# Editing a nanobody against a helix-turn-helix domain protein

The target is a helix-turn-helix domain protein from Bacteroidales: MYTEEQYRYALARVEALLPRMEDETMSAPEEQELAIMSDVVASYEEEHYPLESLTLGELISYALKEQGKSQAELARELGISPSRVSDFVNDKSEPSLSLAGRICQALGLSAELVLGCATPTYA

The starting binder is a nanobody, numbered sequentially along its chain: EVQLVESGGGLVQPGRSLTLSCAASGFDFSDAAMGWYRQAPGKQRELVAAIFGGGSIYADSVKGRFTISRDNAKNSIYLQMNSLRPEDTALYYCAAVLDEGSDDYYWGQGTQVTVSS

The two are predicted to dock like this:
Amino acid sequence: MYTEEQYRYALARVEALLPRMEDETMSAPEEQELAIMSDVVASYEEEHYPLESLTLGELISYALKEQGKSQAELARELGISPSRVSDFVNDKSEPSLSLAGRICQALGLSAELVLGCATPTYA
Amino acid sequence: EVQLVESGGGLVQPGRSLTLSCAASGFDFSDAAMGWYRQAPGKQRELVAAIFGGGSIYADSVKGRFTISRDNAKNSIYLQMNSLRPEDTALYYCAAVLDEGSDDYYWGQGTQVTVSS
């Protein structure tokens, strides 16, 4: 719906205008622009980065819910204990690269999405 | 110095069309974020349309009826207003934001659009 250039511009505008909302000095034009640019940001992110804000544990939990699958079922598929799966879901540990690949297979997740979650968390 | 000069307003019947123009000077027009706002009596100034980042956005109330465009050779933006309604009656302002990190707007003087039978 929106271009990447519109997204970057909208982000910059939200950052510039948001402090005025917090100290209640906004003019009516500023309020109108902030509202519209915030919508541009939200719409672009929903379309292009819907899951990148999730940790790996949150992504696993989301996928289990989508499939109606329990952590215990995932553990059996992976050949690991349920407590290890729980640790991944709660972000207490990270799987090895090999195990991450098997999680992708078991849950129908792309490797790019799973690796993207880990990468944006540290940026 | 930055100048924005609107033109094209007038009195029109409902259902008719008008084209507003805004001539800009005093800044690098290329890629400048620009837009149209309007203010009806007793109401706050509201955003109508903006052109930035290779595209345009519109207020919900004017989507499908109004079109913003830019002509860099003439340092101008335009607002084509079709299917005008009485509620479109307002003073229409051209606006520019020259520094995206700034909260400063540059405004024209406004051009009056009145839609009445």
């Amino acid at each position: 719906m929106y271009t990447e250039e519109q997204y970057r511009y909208a982000l910059a505008r939200v950052e510039a205008l948001l402090p005025r909302m917090e100290d209640e000095t906004m003019s009516a034009p500023e309020e109108q622009e902030l509202a519209i640019m915030s919508d541009v940001v939200a719409s672009y992110e929903e379309e292009h980065y819907p899951l990148e804000s999730l940790t790996l544990g949150e992504l696993i939990s989301y996928a289990l819910k989508e499939q109606g699958k329990s952590q215990a079922e995932l553990a059996r598929e992976l050949g690991i204990s349920p407590s290890r799966v729980s640790d991944f879901v709660n972000d207490k540990s990270e799987p090895s690269l090999s195990l991450a690949g098997r999680i992708c297979q078991a849950l129908g997740l792309s490797a790019e999405l799973v690796l993207g979650c880990a990468t944006p968390t540290y940026a | 110095e930055v100048q924005l000069v609107e033109s094209g307003g007038g009195l029109v019947q409902p259902g008719r069309s008008l084209t507003l123009s805004c001539a800009a000077s005093g800044f690098d027009f290329s890629d400048a974020a620009m837009g149209w706002y309007r203010q009806a009596p007793g109401k706050q100034r509201e955003l109508v349309a903006a052109i930035f980042g290779g595209g345009s956005i519109y207020a919900d109330s004017v989507k499908g009826r109004f079109t913003i465009s830019r002509d860099n050779a003439k340092n101008s933006i335009y607002l084509q207003m079709n299917s005008l309604r009485p509620e479109d009656t307002a003073l229409y302002y051209c606006a520019a934001v020259l520094d995206e990190g700034s909260d400063d707007y540059y405004w024209g003087q406004g051009t009056q659009v009145t839609v009445s039978s």

All structures and outcomes here are computed predictions, untested by experiment.

## Asp103→Met/Tyr105→Lys

What happens when the binder's CDR3 loop trades an acid and a ring for methionine and lysine?

Prediction: The variant greatly underperforms the starting design, our first template, in silico. Asp103 forms a salt bridge with target Arg20, while Tyr105 rests on target Glu30 and hydrogen-bonds to Glu33. The variant has no reliable pose, so neither edit can be singled out.

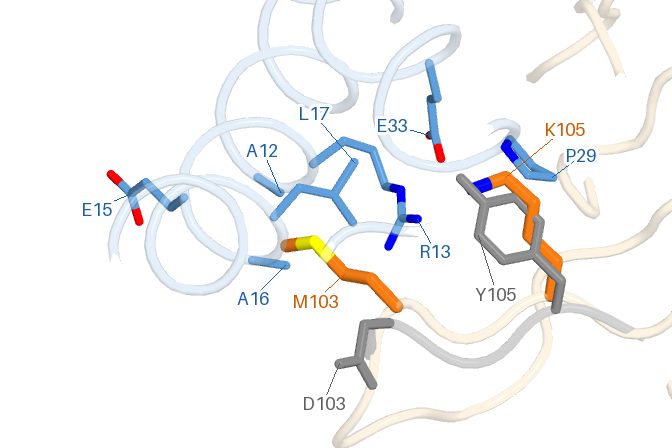
Asp103→Met/Tyr105→Lys laid onto the template's pose near target Arg13 and Glu33, with old side chains gray, new ones orange and target residues blue. These views use one predicted model apiece and draw its polar contacts as dashes; the text follows the consensus of the predictions, so the two can differ.

## Gly53→Ser/Gly54→Ser/Ser102→Arg/Tyr105→Asn

How do two serines in CDR2 fare alongside arginine and asparagine in CDR3?

Prediction: They underperform the template by a wide margin in silico. In the template, the backbones of Gly53 and Ser102 hydrogen-bond to target Thr3 and Arg13, respectively. Arg102 might repel that arginine, but the variant's placement is too uncertain to tell.

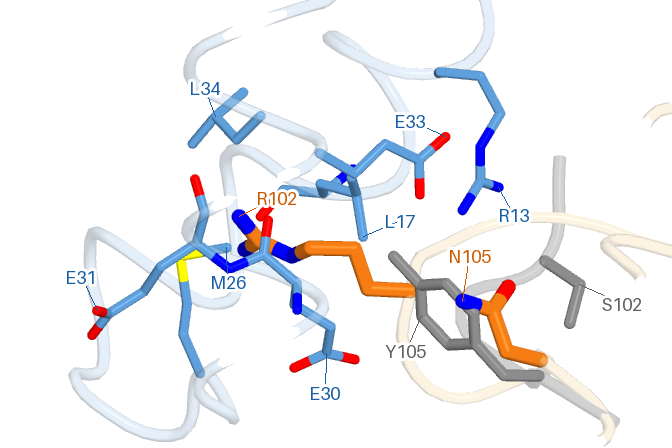
Tyr105→Asn/Ser102→Arg laid onto the template's pose near target Arg13, Glu30 and Glu33.

## Gly101→Tyr/Asp103→Pro

What if CDR3 takes on a tyrosine and a proline?

Prediction: This variant outperforms in silico and becomes the template. Gly101 only grazes target Ala16, whereas Tyr101 lies against target Ala12, whose small side chain leaves room for a ring. Pro103 keeps contact with target Arg20, giving up the salt bridge but also removing a negative charge near target Glu30. Both edits may stiffen the loop. The backbones of binder Arg45 and Leu47 also gain hydrogen bonds to target Gln32.

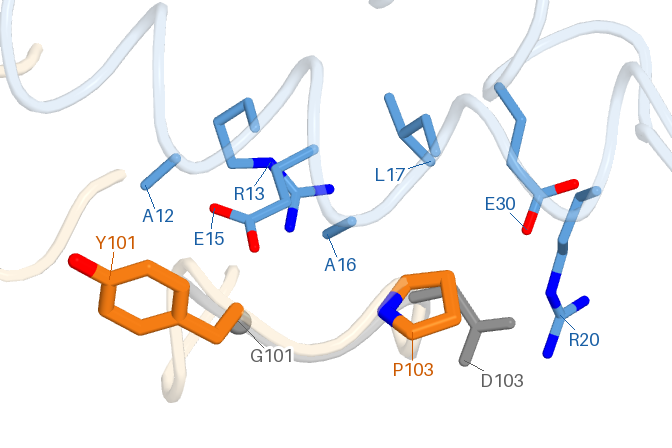
Gly101→Tyr/Asp103→Pro with target Ala12, Ala16, Arg20 and Glu30.

## Phe52→Val/Tyr105→Gln

What follows from replacing two aromatic side chains with smaller ones?

Prediction: In silico, the pair underperforms badly. Template Phe52 touches target Gln6, Tyr9 and Met37, and Tyr105 meets target Glu30 and Glu33. No dependable pose emerges for the variant, though valine plausibly cannot fill the space of the ring at 52.

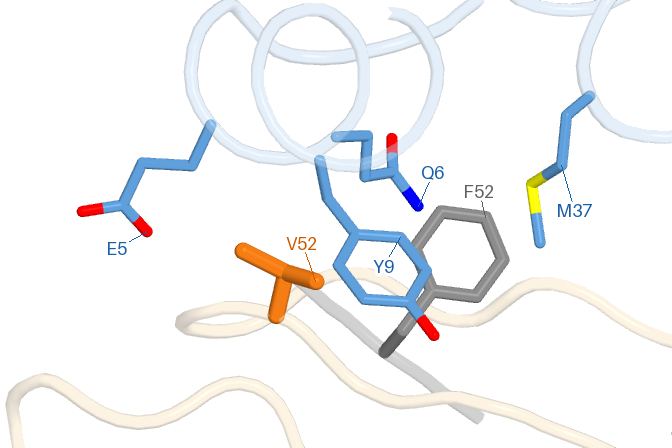
Phe52→Val with target Gln6, Tyr9 and Met37.

## Phe52→Tyr/Val97→Thr

How does the binder respond to two new hydroxyl groups?

Prediction: It underperforms the template in silico. Tyr52 holds on to target Tyr9 but loses Gln6 and Met37, and Thr97 only brushes target Arg13, where valine sits snugly. Backbone hydrogen bonds to target Thr3 and Gln32 disappear, and new contacts with target Glu5, Gln32 and Glu33 apparently do not compensate.

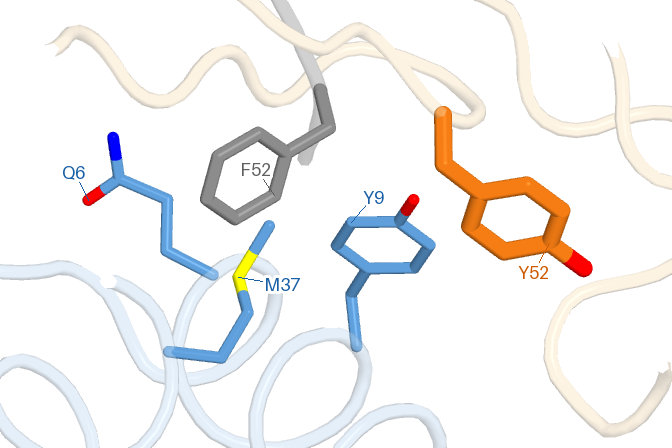
Phe52→Tyr beside target Gln6, Tyr9 and Met37.

## Phe52→Tyr/Gly55→Ala/Ala59→Phe/Ser102→Asp

And if Tyr52 comes with more nonpolar bulk in CDR2 and an acid in CDR3?

Prediction: The combination outperforms in silico, and all four edits carry forward. Tyr52 again keeps only target Tyr9, but Ala55 now nestles against target Glu5 and Gln6, Phe59 reaches target Ile36, and binder Ala50 joins in on Tyr9. Asp102 retains the backbone hydrogen bond to target Arg13, whose charge it may complement. The added packing may outweigh the lost bonds to target Thr3, Gln6 and Gln32, though no edit is isolated.

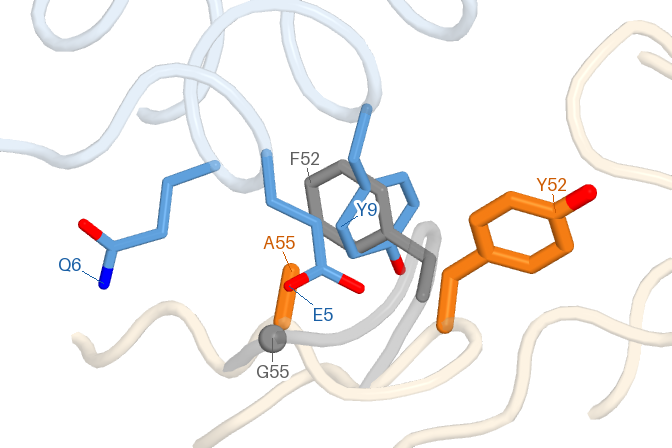
Phe52→Tyr/Gly55→Ala with target Glu5, Gln6 and Tyr9, the old binder laid onto the new pose.

## Ala32→Gly/Ala55→Gly/Val97→Thr/Glu100→Pro

What do two glycines, a threonine and a proline do together?

Prediction: They underperform heavily in silico. Gly55 gives up the close fit against target Glu5 and Gln6, while position 32 has no lasting contact either way. Thr97 exchanges target Arg13 for a hydrogen bond to Tyr9, and Pro100 shifts from target Ala12 to Tyr9. The missing methyl at 55 and more flexible loops are possible causes.

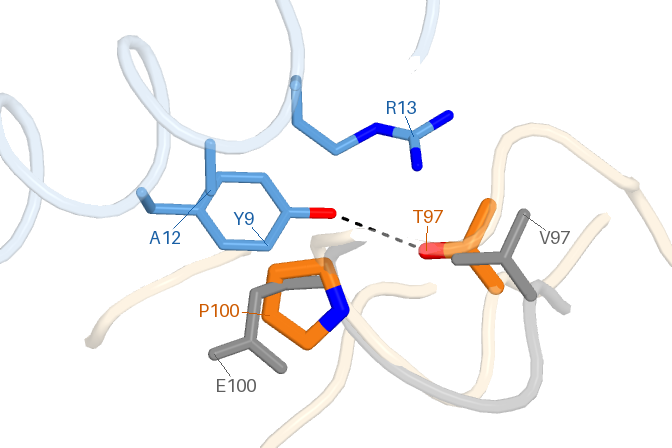
Glu100→Pro/Val97→Thr with target Tyr9, Ala12 and Arg13.

## Ala33→Gly/Gly54→Asp

What comes of removing a methyl from CDR1 and adding an acid to CDR2?

Prediction: The variant underperforms in silico. Unlike alanine, Gly33 scarcely reaches target Tyr9, and binder Ala50 and Ile57 lose that ring too. Asp54 keeps the backbone hydrogen bond to target Glu5 but brings a like charge close to it. Either effect could be responsible.

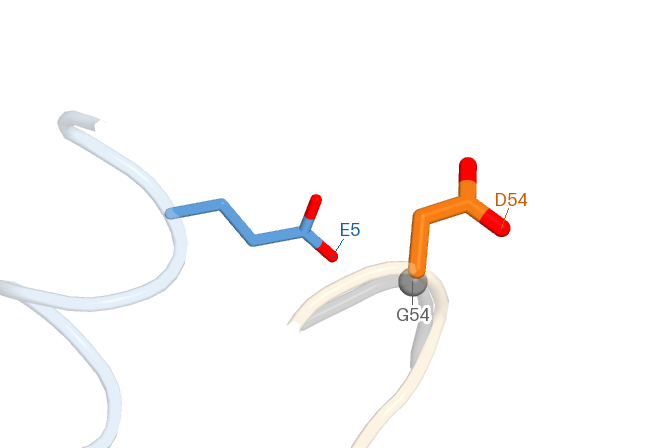
Gly54→Asp beside target Glu5.

## Ile51→Thr/Pro103→Trp

How does a polar residue at 51 combine with a large ring at 103?

Prediction: In silico, this variant underperforms sharply. Ile51 has only a glancing contact with target Tyr9, but Pro103 leans on target Arg20 and hydrogen-bonds to it through the backbone. Tryptophan may crowd that spot or reshape the loop, although there is no trustworthy pose to confirm it.

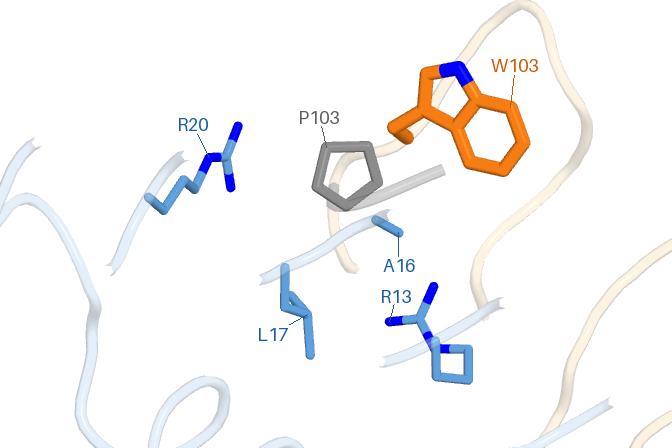
Pro103→Trp laid onto the template's pose near target Ala16, Leu17 and Arg20.

## Phe59→Ala/Tyr101→Gly

What if two positions return to their starting residues?

Prediction: The reversal underperforms the template in silico. Ala59 hardly reaches target Ile36, which phenylalanine covers, and Gly101 loses target Ala12. Gains elsewhere, including a hydrogen bond from binder Gln44 to target Gln32, seem insufficient. This variant alone cannot say which ring matters more.

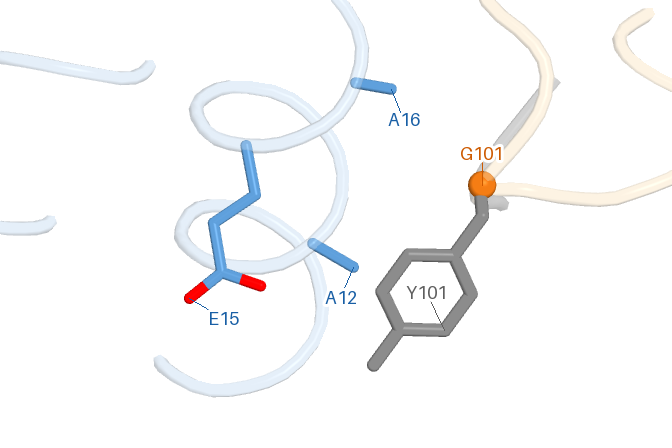
Tyr101→Gly with target Ala12, Glu15 and Ala16.

## Tyr52→Asn/Glu100→Trp/Pro103→Lys/Tyr105→Thr

Where does the binder stand with two tyrosines shortened and tryptophan and lysine added?

Prediction: It underperforms by far in silico. The edited residues normally meet target Tyr9, Ala12, Arg13, Arg20, Glu30 and Glu33, and the variant cannot be placed with confidence. Asn52 may cover Tyr9 poorly, and Lys103 may repel Arg20.

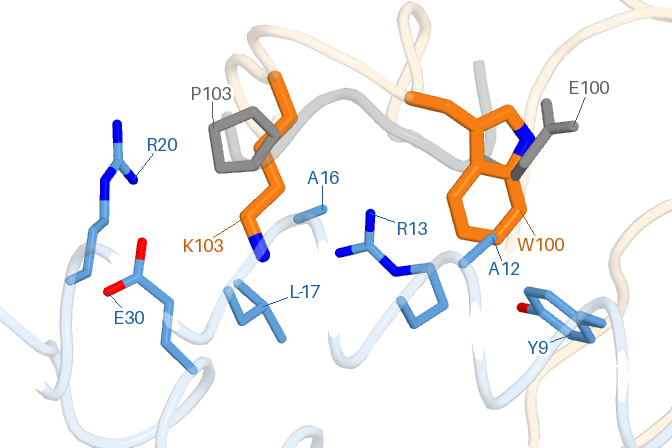
Glu100→Trp/Pro103→Lys laid onto the template's pose near target Tyr9, Arg13 and Arg20.

## Ser56→Ala/Val97→Thr/Asp99→Thr/Glu100→Pro

How do Thr97 and Pro100 fare with different partners?

Prediction: This set outperforms in silico and becomes the template. Ala56 and Pro100 preserve backbone hydrogen bonds to target Gln6 and Arg13, respectively. Position 100 loses target Ala12, and both threonines merely skim Arg13, so the contacts do not explain the gain. The result does suggest that the glycines at 32 and 55 contribute to the earlier setback with Thr97 and Pro100.

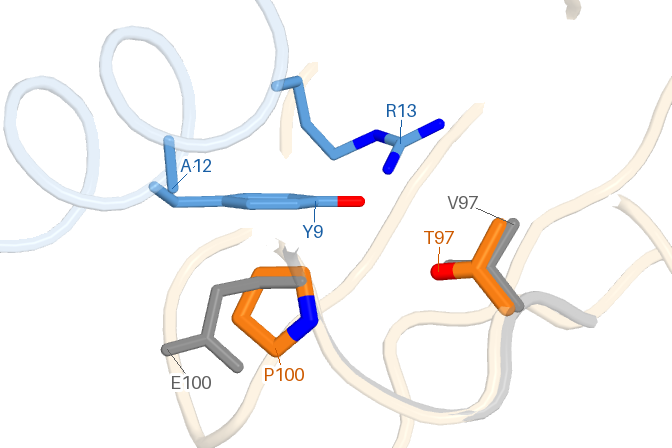
Glu100→Pro/Val97→Thr beside target Tyr9, Ala12 and Arg13.

## Asp31→Glu/Leu98→Glu/Tyr105→Thr

What is the effect of two glutamates and a threonine?

Prediction: The variant roughly matches the template in silico and is not kept. Positions 31 and 98 make no stable target contact before or after. Thr105 loses tyrosine's contacts with target Glu30 and Glu33, while binder Leu47 and Ile57 pick up target Gln32 and Ala10. Tyr105 thus looks dispensable here, which cautions against blaming it for earlier losses.

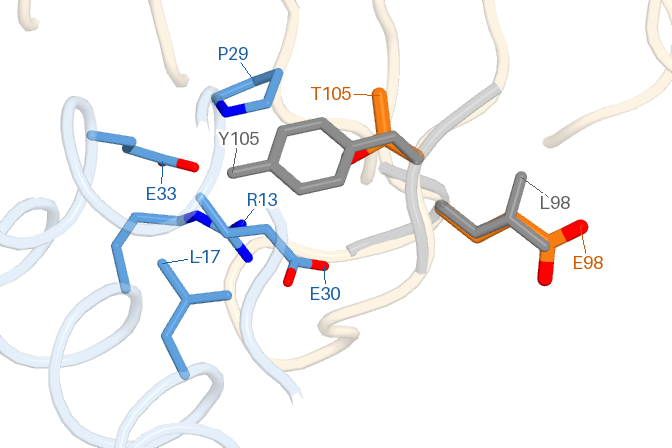
Tyr105→Thr/Leu98→Glu with target Arg13, Glu30 and Glu33.

## Ala50→Lys/Pro100→Leu

What happens when two compact residues grow longer?

Prediction: The pair underperforms severely in silico. Ala50 sits against target Tyr9, and the Pro100 backbone bonds to target Arg13. A long, charged lysine may not fit beside that ring, and leucine may loosen the loop, but without a settled pose both are inferences.

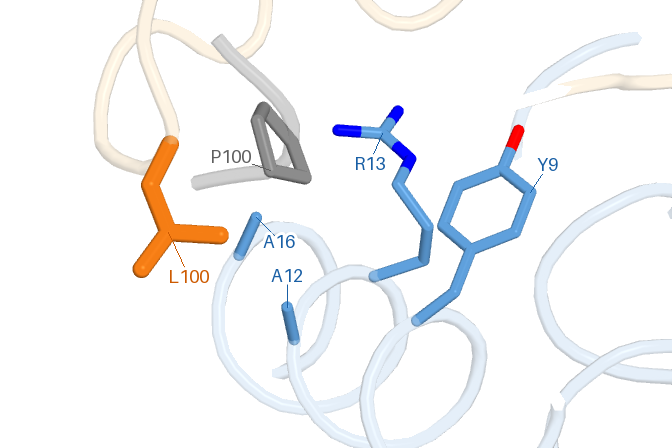
Pro100→Leu laid onto the template's pose near target Tyr9, Ala12 and Arg13.

## Ile57→Val/Phe59→Leu/Tyr101→Phe

How does trimming three side chains to smaller nonpolar ones play out?

Prediction: In silico it is about a tie, and the template stays. Val57 loses target Tyr9 but keeps Met37 and Val40, Leu59 still meets target Ile36, and Phe101 still covers target Ala12. These patches appear to accept similar nonpolar shapes, with little need for the hydroxyl at 101.

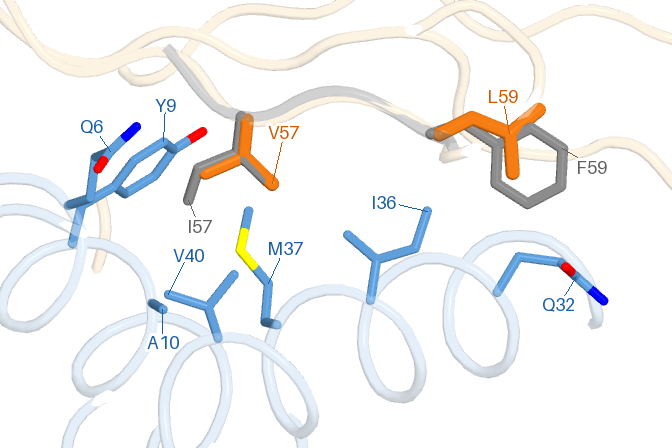
Ile57→Val/Phe59→Leu with target Tyr9, Ile36, Met37 and Val40.

## Asp31→Glu/Gly54→Asp/Phe59→Ala

What do three edits from separate earlier variants do together?

Prediction: They outperform in silico and enter the template. Positions 31 and 54 have no persistent target contact before or after, and Ala59 largely lets go of target Ile36, so the contacts leave the gain unexplained. In hindsight, Gly33 and Gly101 look the likelier causes of the earlier losses involving Asp54 and Ala59, although the template has since changed.

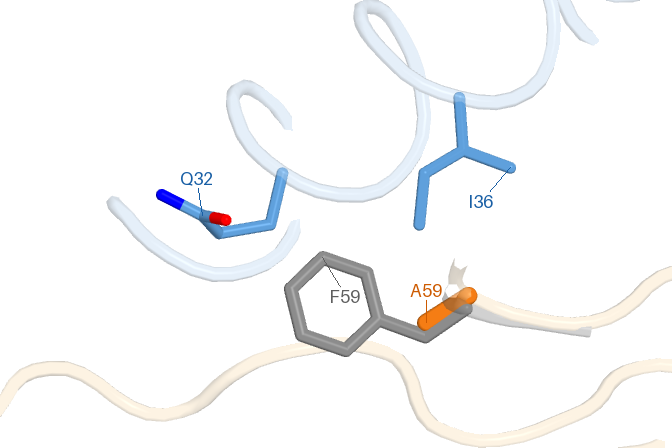
Phe59→Ala with target Gln32 and Ile36.

## Ile51→Gly/Pro100→Tyr/Tyr101→Arg/Tyr105→His

What about a glycine in CDR2 with three new side chains in CDR3?

Prediction: The variant greatly underperforms in silico. Yet Tyr100 adds contact with target Ala12, Arg101 forms a salt bridge with target Glu15, and His105 keeps the hydrogen bond to target Glu33. Against that, His105 loses target Glu30, and binder Asp104 now lies near that like charge. Position 51 remains marginal to the interface, so glycine there may instead unsettle the binder's own fold.

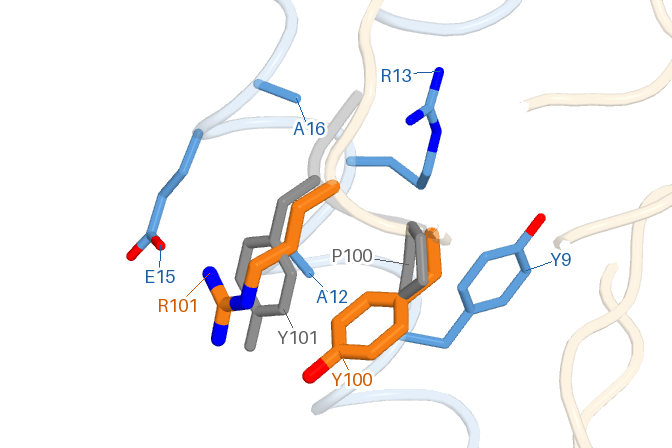
Pro100→Tyr/Tyr101→Arg with target Tyr9, Ala12, Arg13 and Glu15.

## What this target wants

The best design overall is the template produced by Asp31→Glu/Gly54→Asp/Phe59→Ala. It far outperforms the starting design in silico and has a confidently predicted interface.

Its sequence is: EVQLVESGGGLVQPGRSLTLSCAASGFDFSEAAMGWYRQAPGKQRELVAAIYGDAAIYADSVKGRFTISRDNAKNSIYLQMNSLRPEDTALYYCAATLTPYDPDYYWGQGTQVTVSS

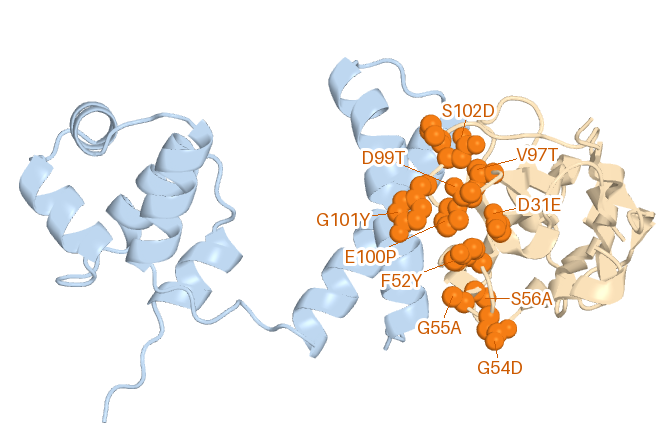
The whole final complex, with the target pale blue, the binder pale orange and side chains that differ from the start as orange spheres.

The predictions favor surrounding target Tyr9 with close-fitting, largely nonpolar binder residues: alanines at 33, 50 and 55, an aromatic ring at 52 and proline at 100. A branched hydrophobic residue at 57 extends this patch to target Met37 and Val40, while a large side chain at 59 appears optional.

In CDR3, they favor an aromatic residue at 101 over target Ala12, backbone hydrogen bonds from 100 and 102 to target Arg13, and proline at 103 against target Arg20, with binder Asp104 supplying the salt bridge. Tyr105 meets target Glu30 and Glu33, though threonine is tolerated in one setting. The unedited framework covers target Pro29 with Tyr37, Arg45 and Trp107, and target Ile36 with Leu47.

The predictions disfavor variants with glycine at 33, 51, 55 or 101, a small residue at 52, lysine at 50, a bulky one at 103, or added positive charge in CDR3. Because these edits always come with others, each preference remains an inference.